# Tuning an antibody Fv against ribosomal protein bL21

The starting design was an antibody Fv modelled against bL21, a protein of the large ribosomal subunit.

Target: MFAIIQTGGKQYRVSEGDVIRVESLQGEAGDKVELKALFVGGEQTVFGEDAGKYTVQAEVVEHGRGKKIYIRKYKSGVQYRRRTGHRQNFTAIKILGIQG

Starting design: VH: EVQLQQSGPELVQPGASVKISCKTSGYDISNNWIHWVKQSHGKSLEWIGGINMDSGYTSYKQSFKDKATLTVDKSSSTAYMELNSLTSEDSAVYYCATHRFDYWGQGTLVTVSA VL: DILLTQSPAILSVSPGERVSFSCRASQSVEDYLHWFQQRINGSPRLLIEYATELASGIPSRFSGSGSGTDFTLTINSVESEDIADYYCQQVMWTPKTFGSGTKLEIK

Structure prediction before any mutation:
């Protein structure tokens, strides 16, 4: 089961147990946050108003600034990615569950 | 139609315990939550906590963690809140509500006599 | 805990007037803000969910706006049945919290 959530004007595909970096949220490490699902997929597909009955529970892990001067190479992948530009503030959140 | 029917009013002595019920009907309890809310006379609403009706998992406001105990009986589709060691500060109307707060019980008045 | 400050404490208006209720959060709750009506001796009634979405069965004279920290509930043309207390609630952060309320009186 996975969900699409929206925060900070961006969307994220998440599953239970994921740790993802989102646009900065307020709060401290250990704080619990609940985010509305835009889409739920897996055994059944749910979207629109019915997806809004699902919430994604998460916990703040840390805040930081991500700037990568160099790109990690994915030897098994077909594409190199290079991040150039500005420091971006982020919040790392751990996905605790998707509940409807 | 979703309905939440709460147990009737309670008049209790300080130090006692009370257990309030919230019977749900028309509400799919699979991965769904029931929230509990306190309203003291003339004051705003205060979230106590919630319980997942399917798993029994609970979440509490820290100040209520030692005051309230949330449980469920899945076979009767009923959520319970037990309040212990009652004081006059616990005198209030207590509500249960659905996960999205779109349906509410009628409220249960608890009066702790001085 | 997220503090929700509602102002004013009391609004007094005539039938047919437009009225607005203010709710301010101590930190961003994005659009995770609900509005409730509570009539005397009644349970809370959901009016607006997620800042702007009209709840099922609620008259279209009610609307919500705002995001982040500043939110507004508006009644376009107040009716006598709208006499009630009005509360905002944030549901993004645990613990969920409610505002202090605004009482609507009809002259």
């Amino acid at each position: 089961m996975f969900a699409i959530i929206q925060t900070g004007g961006k969307q994220y595909r998440v599953s239970e147990g994921d740790v993802i970096r989102v646009e900065s949220l307020q709060g401290e490490a250990g704080d619990k946050v609940e985010l509305k699902a835009l889409f739920v997929g897996g055994e059944q597909t749910v979207f629109g108003e019915d997806a809004g009955k699902y919430t994604v529970q998460a916990e703040v892990v840390e805040h930081g600034r991500g700037k990568k001067i160099y790109i990690r190479k994915y030897k098994s992948g077909v594409q190199y990615r290079r991040r150039t530009g500005h420091r971006q503030n982020f919040t790392a959140i751990k996905i605790l569950g998707i509940q409807g | 139609e979703v309905q939440l029917q709460q147990s009737g009013p309670e008049l209790v002595q300080p130090g006692a315990s009370v257990k309030i019920s919230c019977k749900t009907s028309g509400y799919d309890i699979s991965n769904n939550w029931i929230h509990w809310v306190k309203q003291s006379h003339g004051k705003s609403l205060e979230w106590i906590g919630g319980i997942n009706m399917d798993s029994g998992y609970t979440s509490y406001k820290q100040s209520f963690k030692d005051k309230a105990t949330l449980t469920v009986d899945k076979s009767s589709s009923t959520a319970y809140m037990e309040l212990n060691s009652l004081t006059s500060e616990d005198s209030a109307v207590y509500y249960c509500a659905t996960h999205r707060f779109d349906y509410w019980g009628q409220g249960t008045l608890v009066t702790v006599s001085a | 805990d997220i503090l929700l400050t509602q102002s004013p404490a009391i609004l007094s208006v005539s039938p047919g007037e437009r009225v607005s209720f203010s709710c301010r959060a101590s930190q961003s709750v994005e659009d995770y803000l609900h509005w409730f009506q509570q009539r005397i001796n009644g349970s809370p009634r959901l009016l607006i969910e997620y800042a702007t979405e009209l709840a099922s069965g609620i008259p279209s004279r009610f609307s919500g706006s705002g995001s982040g920290t500043d939110f507004t509930l508006t009644i376009n043309s107040v009716e006598s049945e709208d006499i009630a207390d009005y509360y905002c609630q944030q549901v993004m952060w645990t613990p969920k919290t409610f505002g202090s309320g605004t009482k609507l009186e009809i002259k």

All structures and binding changes here were predicted by computation, and none was confirmed by measurement. Residues are numbered sequentially along each chain, not by an antibody scheme.

The light chain lay along the target strand from Lys32 to Lys36. Light Met92 and Thr94 made backbone hydrogen bonds to it, while light Trp93 packed among target Leu25, Val33, Val60 and their neighbours. Light Lys96 formed a salt bridge with target Glu34, and light Tyr32, Tyr50 and Glu53 gathered around target Lys36. The heavy chain met target Gln99 and Gly100 and also reached Lys53 and Thr55. This Fv was the first working design, and each variant was built on and compared with the working design of the moment.

## The contacts at target Lys53 and Thr7

The predicted verdict on heavy Arg100Lys with light Glu30Asn was essentially unchanged binding. Lysine kept the positive charge and packed against target Lys53 as arginine had. Light Asn30 gave up glutamate's hydrogen bond and packing with target Thr7, only grazing Thr7 and Leu25, which suggests that this bond contributed little. Neither mutation was kept.

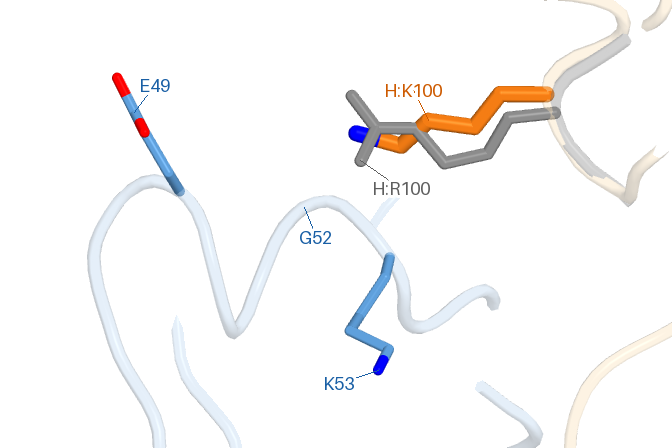
Heavy Arg100Lys near target Glu49, Gly52 and Lys53, with the old side chain in gray, the new one in orange and target residues in blue. Only one of the repeated predictions is pictured each time, with dashes for its possible hydrogen bonds; a bond that most other predictions lack is treated as absent in the text.

## Around the target's Glu34 to Lys36 stretch

Following light Tyr32Phe, the Fv was predicted to bind far less tightly. Tyrosine had packed on target Leu35 and Lys36 and hydrogen-bonded to the Lys36 backbone. Phenylalanine lacks the hydroxyl for that bond, a possible reason for the loss, but the variant could not be placed reliably enough to tell. Tyrosine stayed.

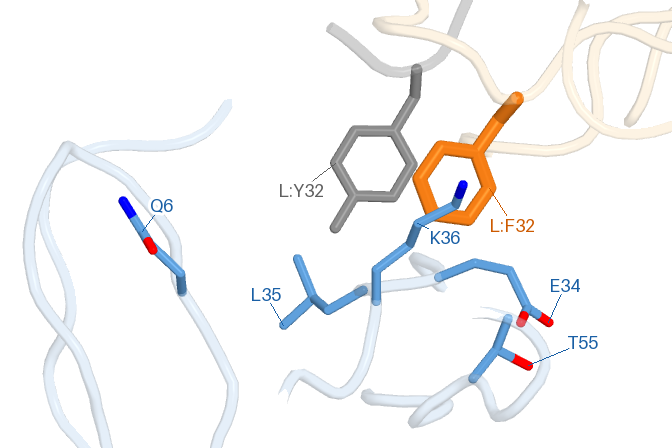
Light Tyr32Phe with target Gln6, Glu34, Leu35, Lys36 and Thr55.

In terms of predicted binding, light Val91Ile was neither a gain nor a loss. Both side chains only brushed target Glu34, so the extra carbon apparently had little to work with. Elsewhere, heavy Asn32 lost its backbone hydrogen bond to target Gly100 without evident cost. Valine was retained.

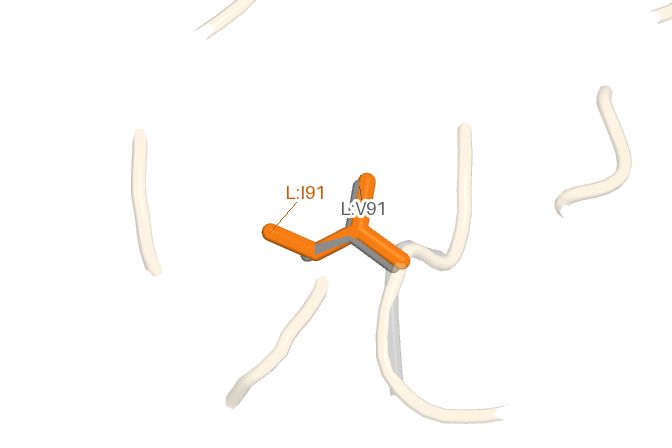
Light Val91Ile, with no target residue close enough to be drawn.

For the light Tyr50Glu variant, computed binding was much weaker than that of the working design. The tyrosine had packed against target Lys36, and with glutamate no trustworthy pose emerged. An acid beside a lysine looks attractive, but the ring probably supported the lysine's long hydrocarbon stem in a way glutamate could not. The mutation was dropped.

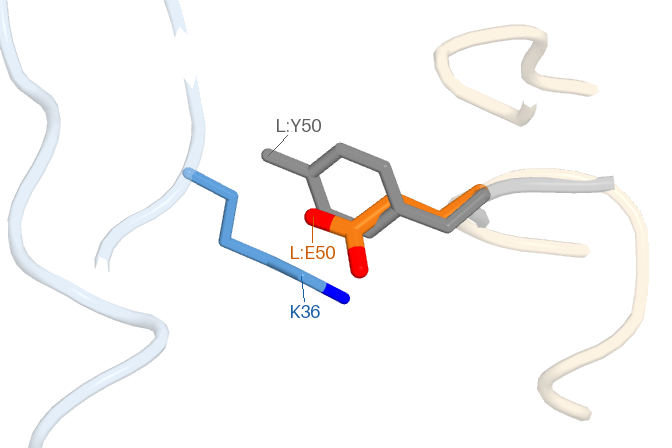
Light Tyr50Glu beside target Lys36, with the variant laid onto the earlier design's pose.

With light Ser28Gly and light Tyr32Thr together, binding was expected to be comparable. Gly28 preserved the hydrogen bond to target Gln26, which needs only the binder's backbone. Thr32 lost tyrosine's hold on target Leu35 and Lys36, light Glu30 gained a hydrogen bond to the target Gly8 backbone, and heavy Asn32 lost its bond to target Gly100. Tyrosine's hydrogen bond was therefore not indispensable in every setting, and the contacts do not explain why this pair fared so much better than phenylalanine. Neither mutation was adopted.

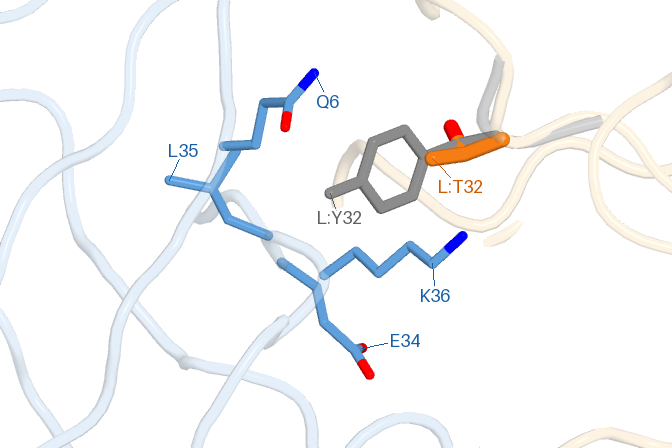
Light Tyr32Thr with target Gln6, Glu34, Leu35 and Lys36.

The computed verdict on heavy Arg100Tyr with light Glu53Leu was greatly reduced binding. Heavy Arg100 had packed on target Lys53, and light Glu53 had formed a salt bridge with target Lys36, which leucine cannot do. The variant had no dependable pose, and either mutation could have been responsible. Both were discarded.

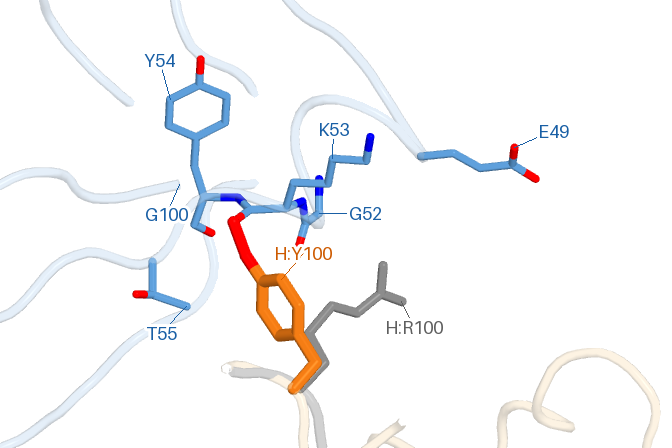
Heavy Arg100Tyr with target Glu49, Gly52, Lys53, Tyr54, Thr55 and Gly100.

Following light Tyr50Glu with light Met92Val, the Fv was predicted to bind much less tightly. Tyr50 had rested on target Lys36, while Met92 had packed on target Val33 and made a backbone hydrogen bond with Glu34. The model settled on no convincing arrangement. Since Tyr50Glu had been very damaging alone, this says little about valine, beyond its failure to rescue the variant. The working design stood.

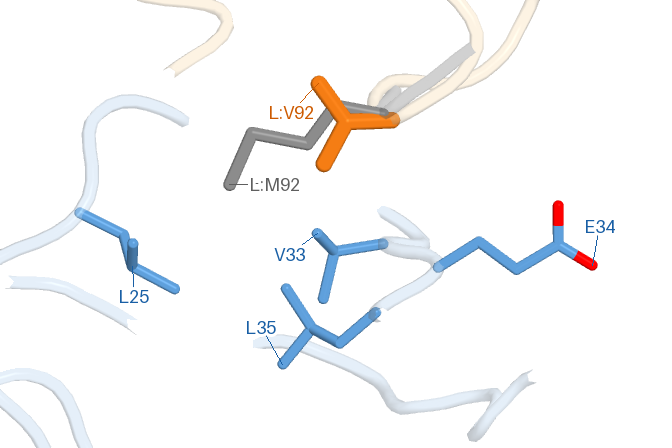
Light Met92Val with target Leu25, Val33, Glu34 and Leu35, the variant laid onto the earlier design's pose.

## CDR-L1 and CDR-L3 beside target Leu25 to Lys36

In terms of predicted binding, light Glu30Leu was an improvement. Leucine surrendered the hydrogen bond to target Thr7 and only lightly touched Thr7 and Leu25. Light Met92, however, now packed on target Leu25, while heavy His99 lost its packing on target Thr55. Asparagine had made similarly faint contacts in a variant that gained nothing, so the benefit may have come from a nonpolar side chain suiting this hydrophobic corner. Glu30Leu entered the working design.

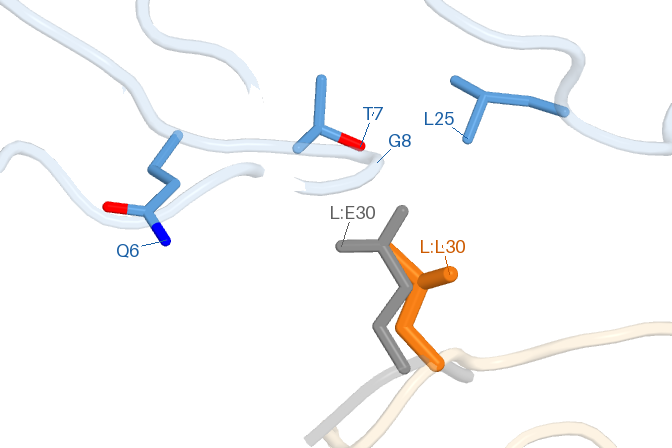
Light Glu30Leu with target Gln6, Thr7, Gly8 and Leu25.

The light Tyr32Leu variant had weaker modelled binding than the new working design. Leucine still packed on target Leu35 but lost both the packing and the hydrogen bond with Lys36. Gains elsewhere, including hydrogen bonds from heavy Asn31 to the target Ile98 backbone and from heavy His99 to target Thr55, apparently did not compensate. Tyrosine remained.

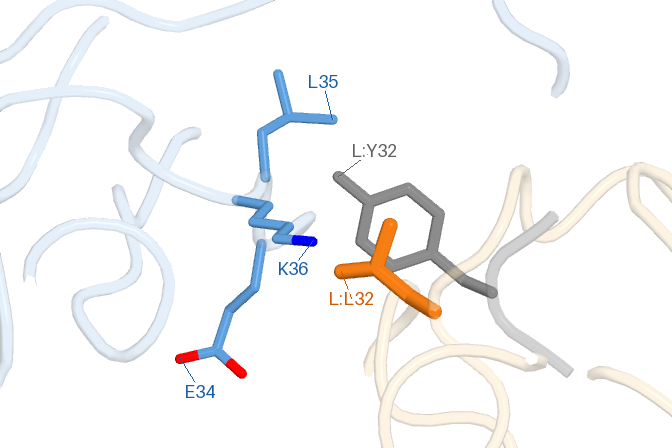
Light Tyr32Leu with target Glu34, Leu35 and Lys36.

With light Thr94Ile, binding was expected to be better. The backbone hydrogen bond and packing with target Lys32 survived, and isoleucine also packed on target Glu34. Like threonine, isoleucine is beta-branched and suits an extended backbone, and its larger nonpolar surface probably covered the stems of these charged residues more fully. It was carried forward.

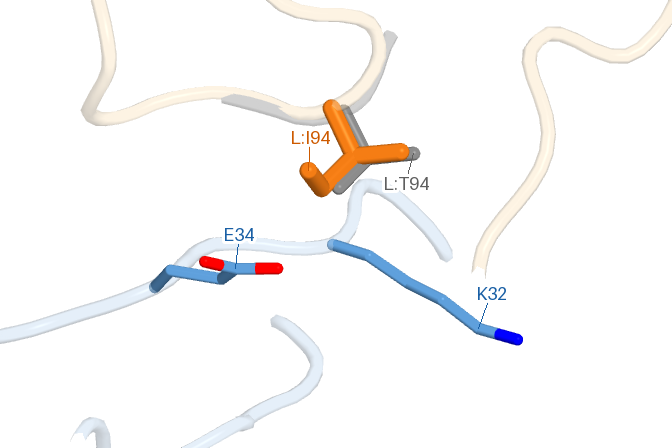
Light Thr94Ile with target Lys32 and Glu34.

## The heavy loops and the light chain's polar contacts

The predicted verdict on heavy His99Phe with light Tyr32Arg was sharply reduced binding. Heavy Phe99 extended histidine's packing on target Lys53 to Gly52 and Thr55. Light Arg32 traded tyrosine's firm contacts for glancing ones with target Gln6, Glu34, Leu35 and Lys36, and put a positive charge near that lysine. This may have been the cause, although neither mutation was tested alone. Both were set aside.

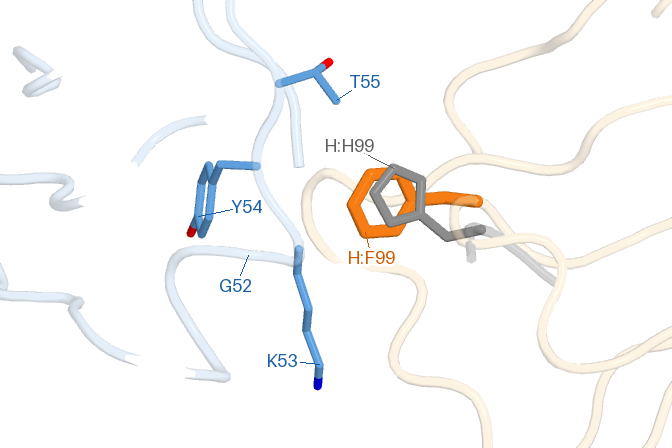
Heavy His99Phe with target Gly52, Lys53, Tyr54 and Thr55.

Following heavy Ser30Thr, the Fv was predicted to bind about as tightly as the working design. Neither residue made a steady contact with the target, so the added methyl group presumably had nothing to press against. Serine was kept.

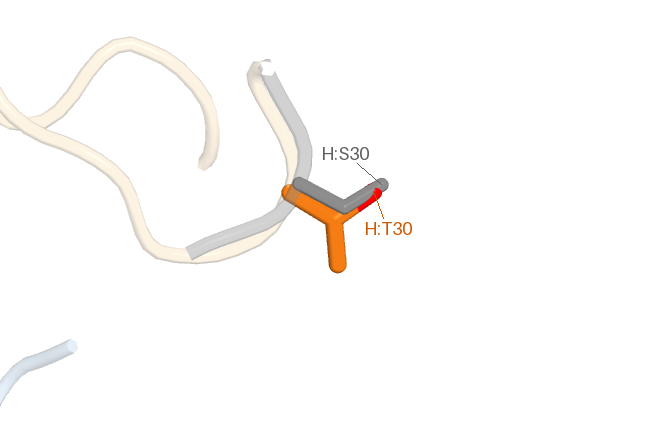
Heavy Ser30Thr, with no target residue near enough to be drawn.

In terms of computed binding, light Tyr32Asn was a step backward. Asparagine can form hydrogen bonds, but it made no lasting target contact and was probably too short to reach Leu35 and Lys36 as tyrosine had. Threonine had also lost these contacts without a penalty, though alongside Ser28Gly and in an earlier design. The working design was unchanged.

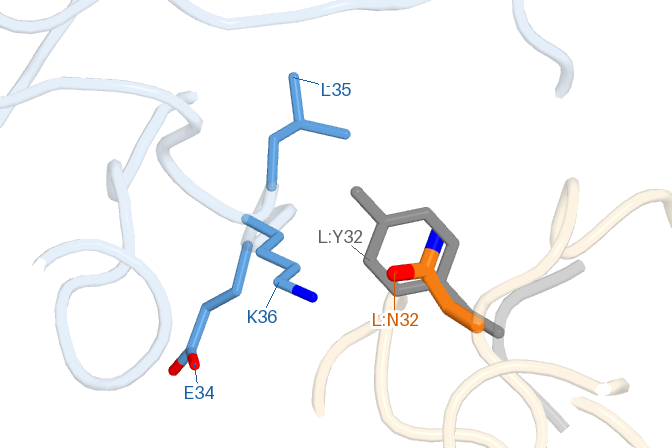
Light Tyr32Asn with target Glu34, Leu35 and Lys36.

For the light Lys96Asn variant, predicted binding was weaker. The salt bridge with target Glu34 disappeared, and the shorter, neutral asparagine found no stable partner. The site seemed to need lysine's reach and positive charge, and lysine stayed.

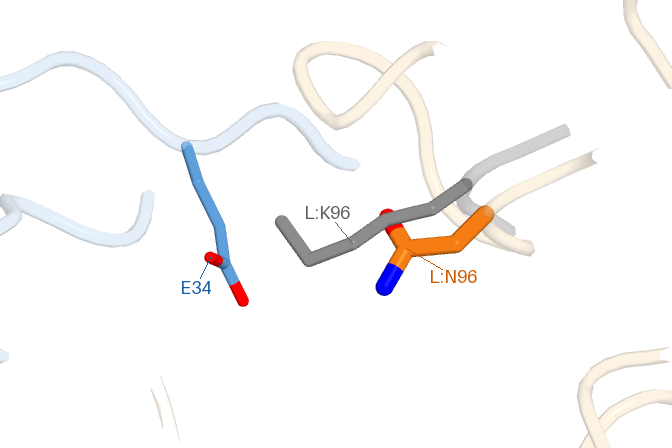
Light Lys96Asn with target Glu34.

## CDR-H1 at target Gln99 and Gly100

With heavy Asn32Tyr and heavy Trp33Tyr together, binding was expected to be better. Position 32 only skimmed the target, at Lys53 and Gly100 before and at Gly100 afterwards. Heavy Tyr33 kept tryptophan's packing on target Gln99 and added a backbone hydrogen bond with Gly100. Heavy Ile29 gained packing on target Tyr54 and Gly100, and heavy His99 exchanged its packing on target Lys53 for a hydrogen bond to Thr55. The loop seems to have settled more closely against the target, though neither mutation can be credited separately. Both were kept.

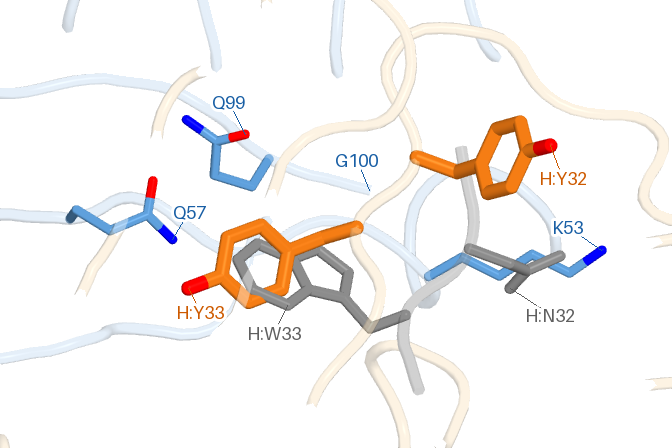
Heavy Trp33Tyr and Asn32Tyr with target Lys53, Gln57, Gln99 and Gly100.

## The resulting complex

The best design overall combined light Glu30Leu and Thr94Ile with heavy Asn32Tyr and Trp33Tyr. It was predicted to bind far better than the starting Fv, with a confidently modelled interface.

Final design: VH: EVQLQQSGPELVQPGASVKISCKTSGYDISNYYIHWVKQSHGKSLEWIGGINMDSGYTSYKQSFKDKATLTVDKSSSTAYMELNSLTSEDSAVYYCATHRFDYWGQGTLVTVSA VL: DILLTQSPAILSVSPGERVSFSCRASQSVLDYLHWFQQRINGSPRLLIEYATELASGIPSRFSGSGSGTDFTLTINSVESEDIADYYCQQVMWIPKTFGSGTKLEIK

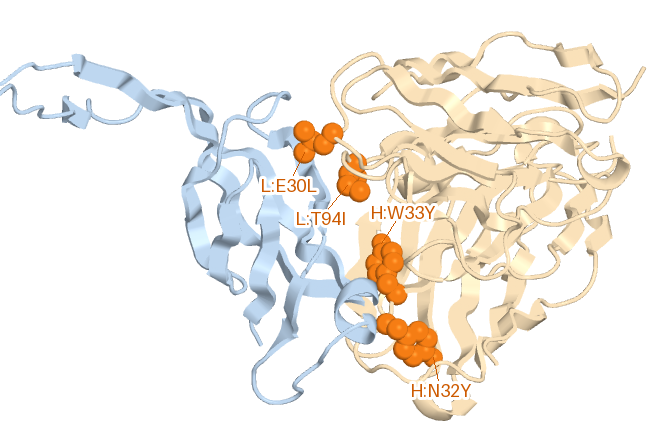
The whole final complex, with the target in pale blue, the binder in pale orange and side chains that differ from the start as orange spheres.

## What bL21 wants from a binder

The predictions favor a light chain that pairs its backbone with target Lys32 and Glu34 through positions 94 and 92, with isoleucine at 94 and lysine at 96 to meet Glu34. Around target Leu25 and Val33 they favor nonpolar side chains: light Leu30, Met92 and Trp93, although Trp93 was never varied. At target Lys36 they favor tyrosines at light 32 and 50, with an acidic partner nearby, which was light Asp31 in the final model.

On the heavy side, they favor the tyrosine pair at 32 and 33, in a loop whose backbone hydrogen-bonds to target Gly100. His99 against target Thr55 and arginine or lysine at 100 against target Lys53 complete the site.

They argue against glutamate at light 50, asparagine at light 96, and phenylalanine, leucine or asparagine at light 32. Heavy Arg100Tyr with light Glu53Leu, and heavy His99Phe with light Tyr32Arg, are disfavored as pairs. Small enlargements at light 91 and heavy 30 offered no predicted gain.